# Shaping a nanobody against a molluscan leucine-rich repeat protein

The target is leucine-rich repeat-containing protein 72, from Mollusca: MKMRKSLAFQDLDSIPEELATREGESLQEIDLTHNKISDLRFLLDFPQLTCLVLDHNSIESHVKIAAAPNLQTLWVNHNKIKNLGLFISTLCKSCPNLKYLSMMNNEAAPSYFNGGTYQQYADYRHFVIAHFPKLEMLDDKKIEDSERSEAKRIYGRKTSTSKQKSSRKKSET

The starting binder is a nanobody (VHH): QLQLVESGGGLVQAGGSMRLSCAASRNVGFGYMGWHRQAPGKQRELVAKIRTRDTEYADSVKGRFTISRDNTKNTVYLQMNSLKVEDTAVYYCAAFDISRSTNYWGQGTQVTVSS

Predicted starting complex, target first:
Amino acid sequence: MKMRKSLAFQDLDSIPEELATREGESLQEIDLTHNKISDLRFLLDFPQLTCLVLDHNSIESHVKIAAAPNLQTLWVNHNKIKNLGLFISTLCKSCPNLKYLSMMNNEAAPSYFNGGTYQQYADYRHFVIAHFPKLEMLDDKKIEDSERSEAKRIYGRKTSTSKQKSSRKKSET
Amino acid sequence: QLQLVESGGGLVQAGGSMRLSCAASRNVGFGYMGWHRQAPGKQRELVAKIRTRDTEYADSVKGRFTISRDNTKNTVYLQMNSLKVEDTAVYYCAAFDISRSTNYWGQGTQVTVSS
């Protein structure tokens, strides 16, 4: 039996402290749909968590995320993520074992509905796939072996040595 | 592992109404429940789905169909009003388990709209 808790539609900006204290060590799945969550450091209090739903929250690209190595499923549809590189860089370090990620309806995730082209959509998928070796599904589409091969060709670490040259002009206060 | 049982369906005149029901053998967790349909020679398409209070409808049915869910009975309903001949199809109940990213399907029920 899975230990699940729904806190959907509760106008929360943080997890209730009583929940973390009482059930934090046992909860495996939490639904926070339609809240105001903008910080994921609470994951430290939920070591058994494998599934987290944060659809319709306030997650931004610079969100703080505690290490959650057991997290396999993350949904963050309809949030405020604009910078794909920043978000994915943070997420892959904190949640390296994700199998299922959905982040549709964020500016960082190009689609027909936000004016994205097919090539922008394909580039987005290859980028995300390259950062999550265990990912099986991104958004509403299974990851094909051909997509993973292409992601490795584009973003493979053993041959990519010149990535930093175009960013040397960033300096200021 | 998860069984979905549709009921309702049958023959109805254009302009009429019909209600489909689908009972799940157990709670599907935080997942979606919903309906897809397949007309002869066409691909299966989403009709409506629901999770919590969030609903999604195909453009072709907006304003005419309403999906609802009774969590105490693990049951989803599709109220179909102002039916058109183009709504004729086999209607499939679907459930999606978010934590496993897995779809489950019912056996389907025929809806036939006569002119």

The site lies mainly across the target's strands, where acidic E29, D31 and D55 adjoin a more hydrophobic patch of C51, V53, W75 and Y100. Target loops add F9 and H34 near the binder's CDR2, and K2, K99, E136 and M137 near CDR3.

Residues are numbered sequentially along each chain, without an antibody scheme. Every binding outcome here comes from scoring the interface of a predicted structure, with nothing measured. Each design is compared with the baseline, the best design so far.

## The middle of CDR3

Binder S99 hydrogen-bonds to target E29, rests against C51 and makes a backbone hydrogen bond with T73. The first mutation, S99Q, is predicted to destabilize the complex severely. No reliable binding pose emerges, but one inference is that glutamine is too long to replace serine here.

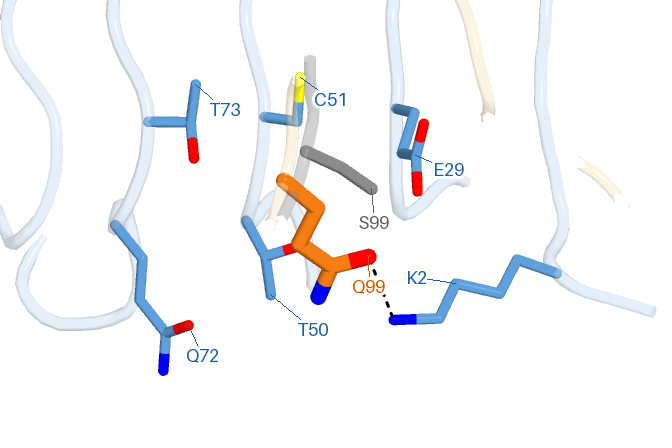
S99Q near target E29, C51 and T73, with the old side chain in gray, the new one in orange and target residues in blue. Only one of the repeated predictions is pictured each time, with dashes for its possible hydrogen bonds; a bond that most other predictions lack is treated as absent in the text.

S99L trades the same serine, and its hydroxyl beside target E29, for a hydrophobic side chain. This design ranks far lower. Its placement is also uncertain, and the two results suggest that extra bulk fits poorly, whether polar or not.

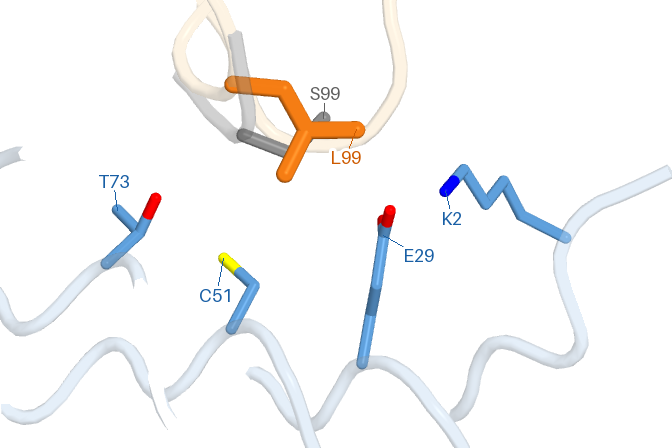
S99L beside target E29, C51 and T73.

Binder R100 makes a backbone hydrogen bond with target Y100 and holds its positive charge near target K2, also positive. With R100Y, predicted affinity falls. The tyrosine lies against K2 and hydrogen-bonds to it, but binder S99 loses contact with target C51, so the ring may unsettle the loop.

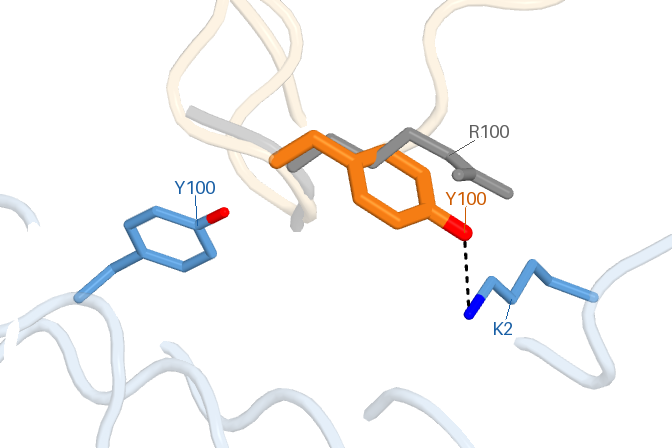
R100Y with target K2 and Y100.

## The arginines of CDR2 and CDR3

R51W replaces a CDR2 arginine that forms salt bridges with target D31 and D55 and a hydrogen bond with T33. The mutation is expected to reduce affinity sharply. The binder cannot be placed with confidence, probably because a neutral ring cannot pair with those carboxylates as arginine does.

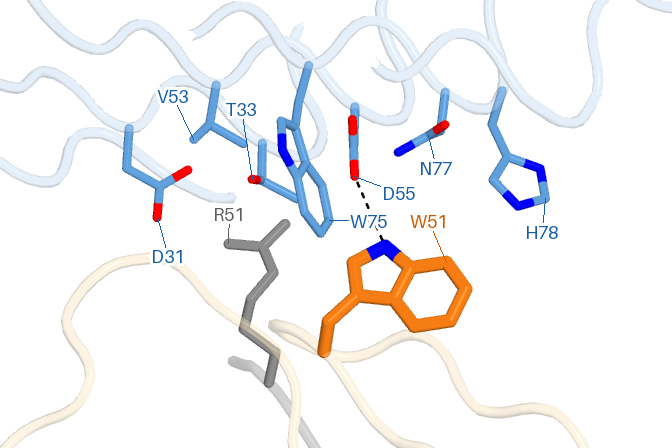
R51W among target D31, T33, D55 and W75.

R100Q puts a neutral, flexible side chain in place of the arginine near target K2. The design ranks higher and becomes the baseline. Glutamine keeps the backbone hydrogen bond with target Y100 and removes the like-charge pairing. Tyrosine also removes the charge, so the benefit seems to require doing so without a bulky ring.

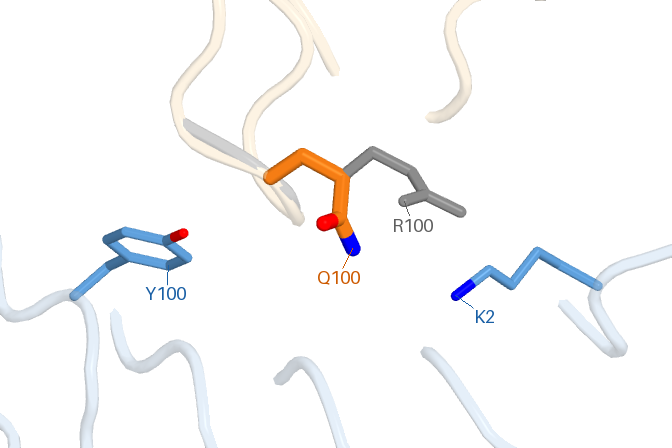
R100Q with target K2 and Y100.

## CDR3 beside target Y100

Binder S101 sits against target Y100. When S101L enlarges it, predicted affinity falls steeply. Leucine reaches target E136 as well, and new contacts appear elsewhere, including a hydrogen bond from binder T52 to target D31. However, binder F96, I98 and S99 lose their respective contacts with target W75, V53 and C51, which may reflect an unfavorable shift of CDR3.

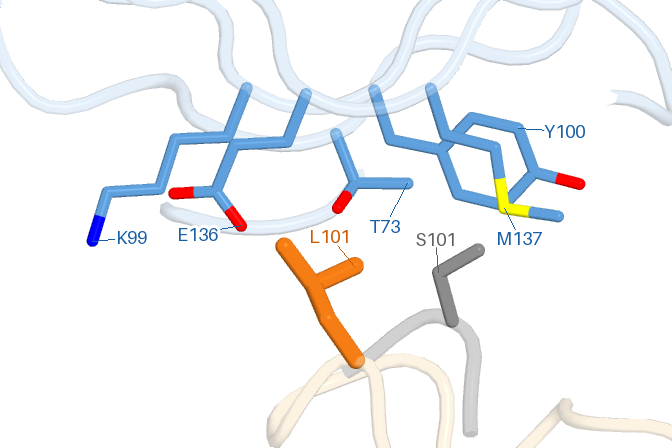
S101L near target K99, Y100, E136 and M137.

S101I offers target Y100 an isomer of leucine in place of the same serine. It is predicted to stabilize the complex and joins R100Q in the baseline. Isoleucine touches target K99, Y100, E136 and M137, while binder F96 moves from target W75 to Y100 and M137. Branching close to the backbone probably suits this surface. Both isomers lose some of the same neighboring contacts, so those shared losses cannot explain the gap between them.

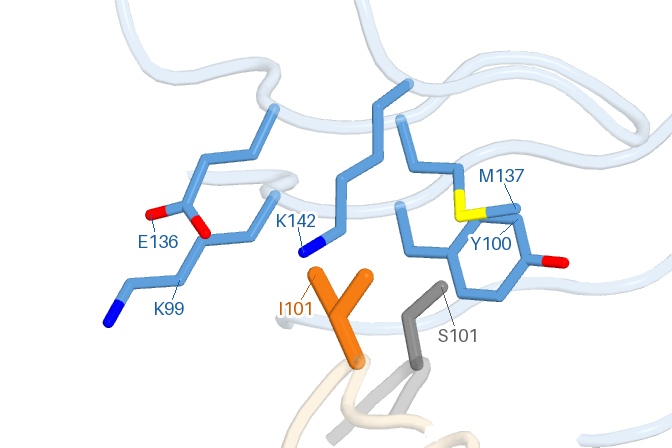
S101I among target K99, Y100, E136 and M137.

## CDR2 beside target F9

Binder R53 lies against target F9, and R53Y makes that pairing aromatic. The design ranks far below the baseline. Tyrosine touches target A8 as well as F9, while binder D54 loses its hydrogen bond to target H34. A rigid ring may be hard for this loop to accommodate.

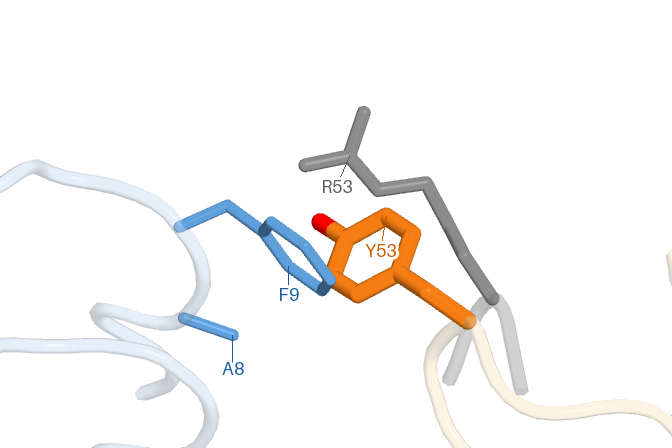
R53Y beside target A8 and F9.

R53I swaps the arginine on target F9 for a branched aliphatic residue. Predicted affinity falls sharply. The contact with F9 persists, so the contacts leave this result unexplained.

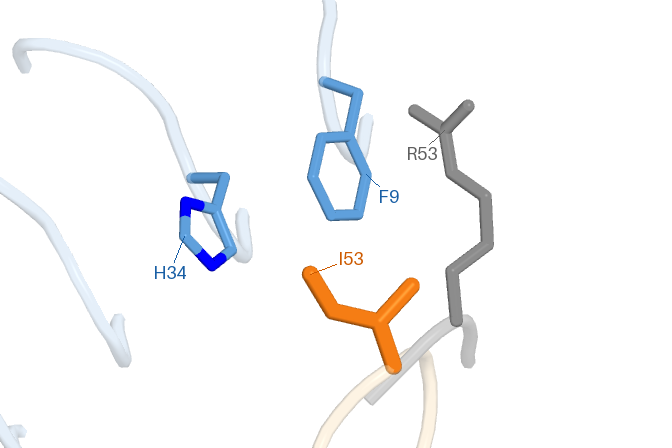
R53I beside target F9 and H34.

## CDR1 on the strands

Y32S removes the binder ring that leans on target W75. This is predicted to destabilize the complex greatly. No dependable pose results, but serine is presumably too small to replace the packing between two aromatic side chains.

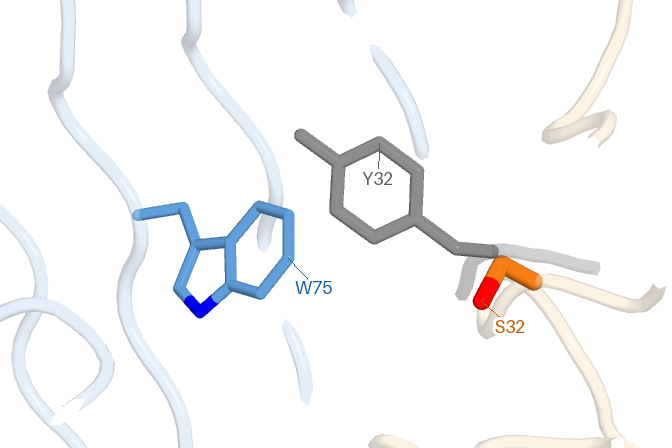
Y32S with target W75.

Binder F30 spreads across target R4, E29, I30 and D31. F30L, which keeps the position hydrophobic, ranks much lower. Leucine retains only D31 from that group and picks up target V53, suggesting that a broad, flat ring is needed to cover these strands.

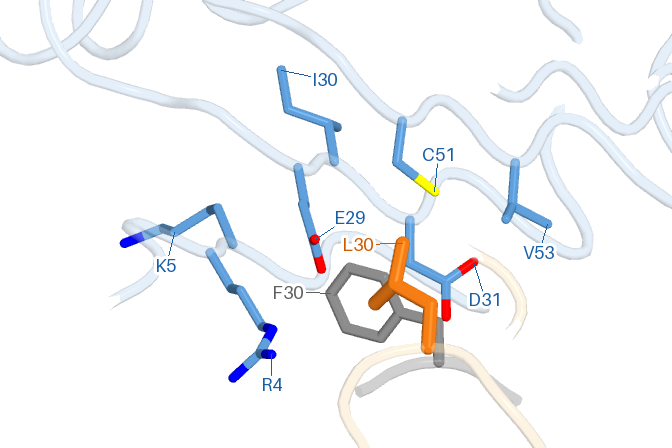
F30L among target R4, E29, I30, D31 and V53.

Binder G29 only grazes target R4, and G29E introduces a negative charge there. The mutation is expected to reduce affinity substantially. The pose is too uncertain to show a salt bridge, and the loop may need glycine's small size or backbone freedom.

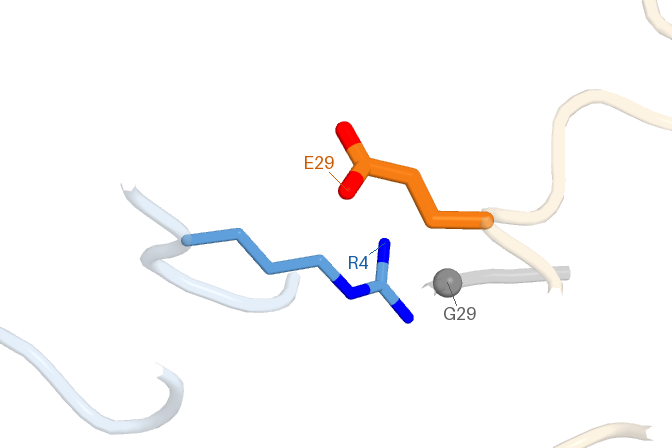
G29E near target R4, with the variant laid onto the earlier design's pose.

## Along CDR3

T102A trims a binder residue that has no consistent contact with the target. Predicted affinity falls. Alanine makes no steady contact either, but binder I98 loses its backbone hydrogen bond with target T73 and its packing against target Y100. Threonine may therefore help hold the loop in shape.

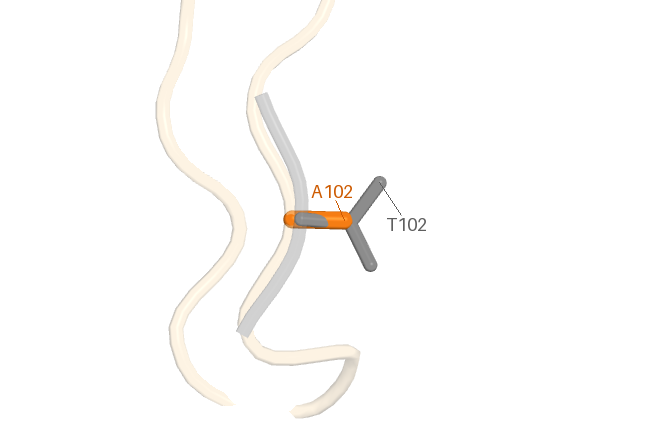
T102A, with no target residue close enough to be drawn.

S99Q now comes on the baseline carrying R100Q and S101I, where the serine still hydrogen-bonds to target E29. The design ranks far lower. Glutamine bonds to target T50 and T73 instead, which supports the idea that a short side chain is needed to meet E29.

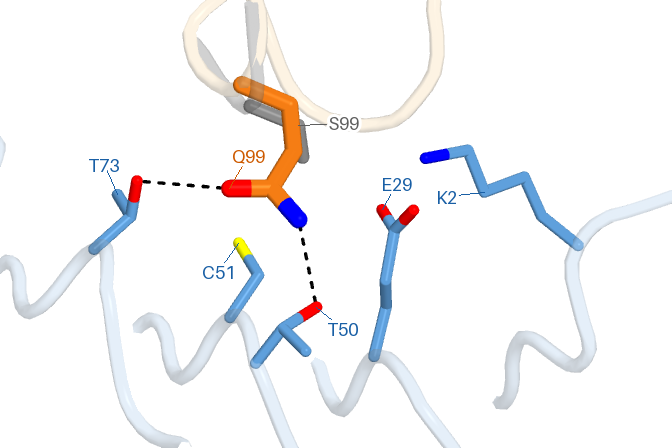
S99Q near target E29, T50 and T73.

I101A shortens the binder isoleucine that spans target K99, Y100, E136 and M137. It is expected to reduce affinity. Alanine keeps only Y100 and M137, and binder F96 returns from target Y100 to W75. A methyl group probably leaves this patch underfilled.

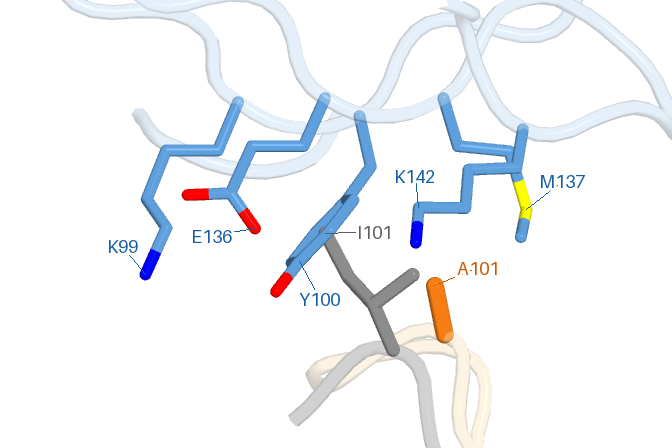
I101A among target K99, Y100, E136 and M137.

## The target's flanking loops

R53G removes the binder side chain resting on target F9 altogether. Predicted affinity rises, and the mutation enters the baseline. Glycine only brushes target F9 and H34, and the hydrogen bond from binder D54 to H34 disappears. R53Y loses that bond too, so it cannot account for their opposite outcomes. The contacts do not explain the gain, though glycine may let CDR2 relax where larger residues constrain it.

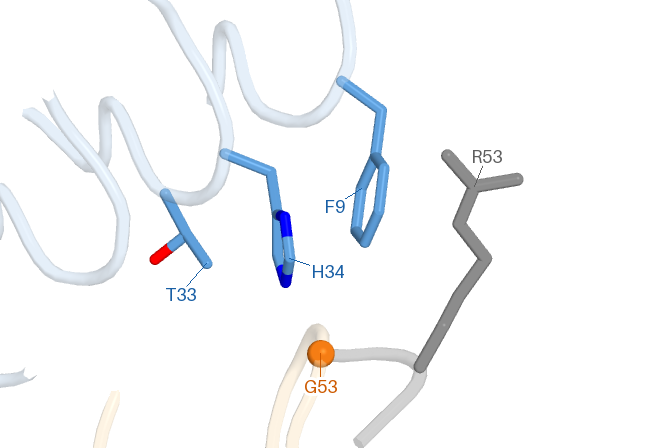
R53G near target F9, T33 and H34.

I101W places a large aromatic side chain where the binder's isoleucine meets target K99, Y100, E136 and M137. It is predicted to destabilize the complex strongly. Tryptophan exchanges K99 and E136 for target W75 and D139, while binder F96 loses target Y100 and M137 and binder R51 loses W75. The ring likely crowds its neighbors.

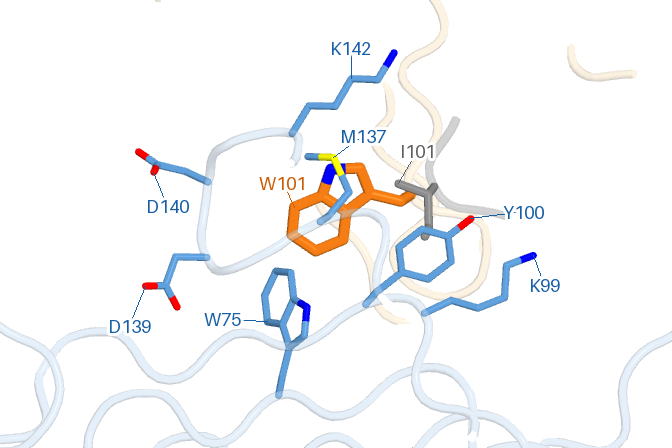
I101W among target W75, Y100, M137 and D139.

## The whole interface

The best design carries R53G, R100Q and S101I. It ranks far higher than the start, and its interface is predicted with confidence.

Its sequence is: QLQLVESGGGLVQAGGSMRLSCAASRNVGFGYMGWHRQAPGKQRELVAKIRTGDTEYADSVKGRFTISRDNTKNTVYLQMNSLKVEDTAVYYCAAFDISQITNYWGQGTQVTVSS

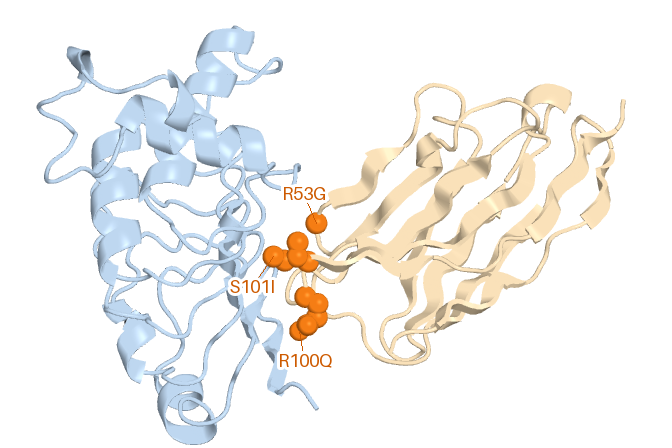
The final complex, with the target in pale blue, the binder in pale orange and side chains that differ from the start as orange spheres.

Across the target's strands, the predictions favor aromatic rings at binder positions 30 and 32, the first covering target R4 and E29 to D31 and the second meeting W75. They favor arginine at binder position 51 to pair with target D31 and D55, and a small serine at 99 to hydrogen-bond with target E29.

Around target Y100, the modelled interface relies on the binder's hydrophobic F96, I98 and I101, although only the last is tested by mutation. Shape appears decisive there: isoleucine outranks serine and alanine, and far outranks leucine and tryptophan. In supporting roles, the predictions prefer glycine at binder positions 29 and 53, neutral glutamine at 100 and threonine at 102.

They disfavor a positive charge or an aromatic ring beside target K2, larger side chains at binder position 99, tyrosine or isoleucine at 53, and glutamate at 29. On this surface, a side chain that touches more of the target does not necessarily raise predicted affinity.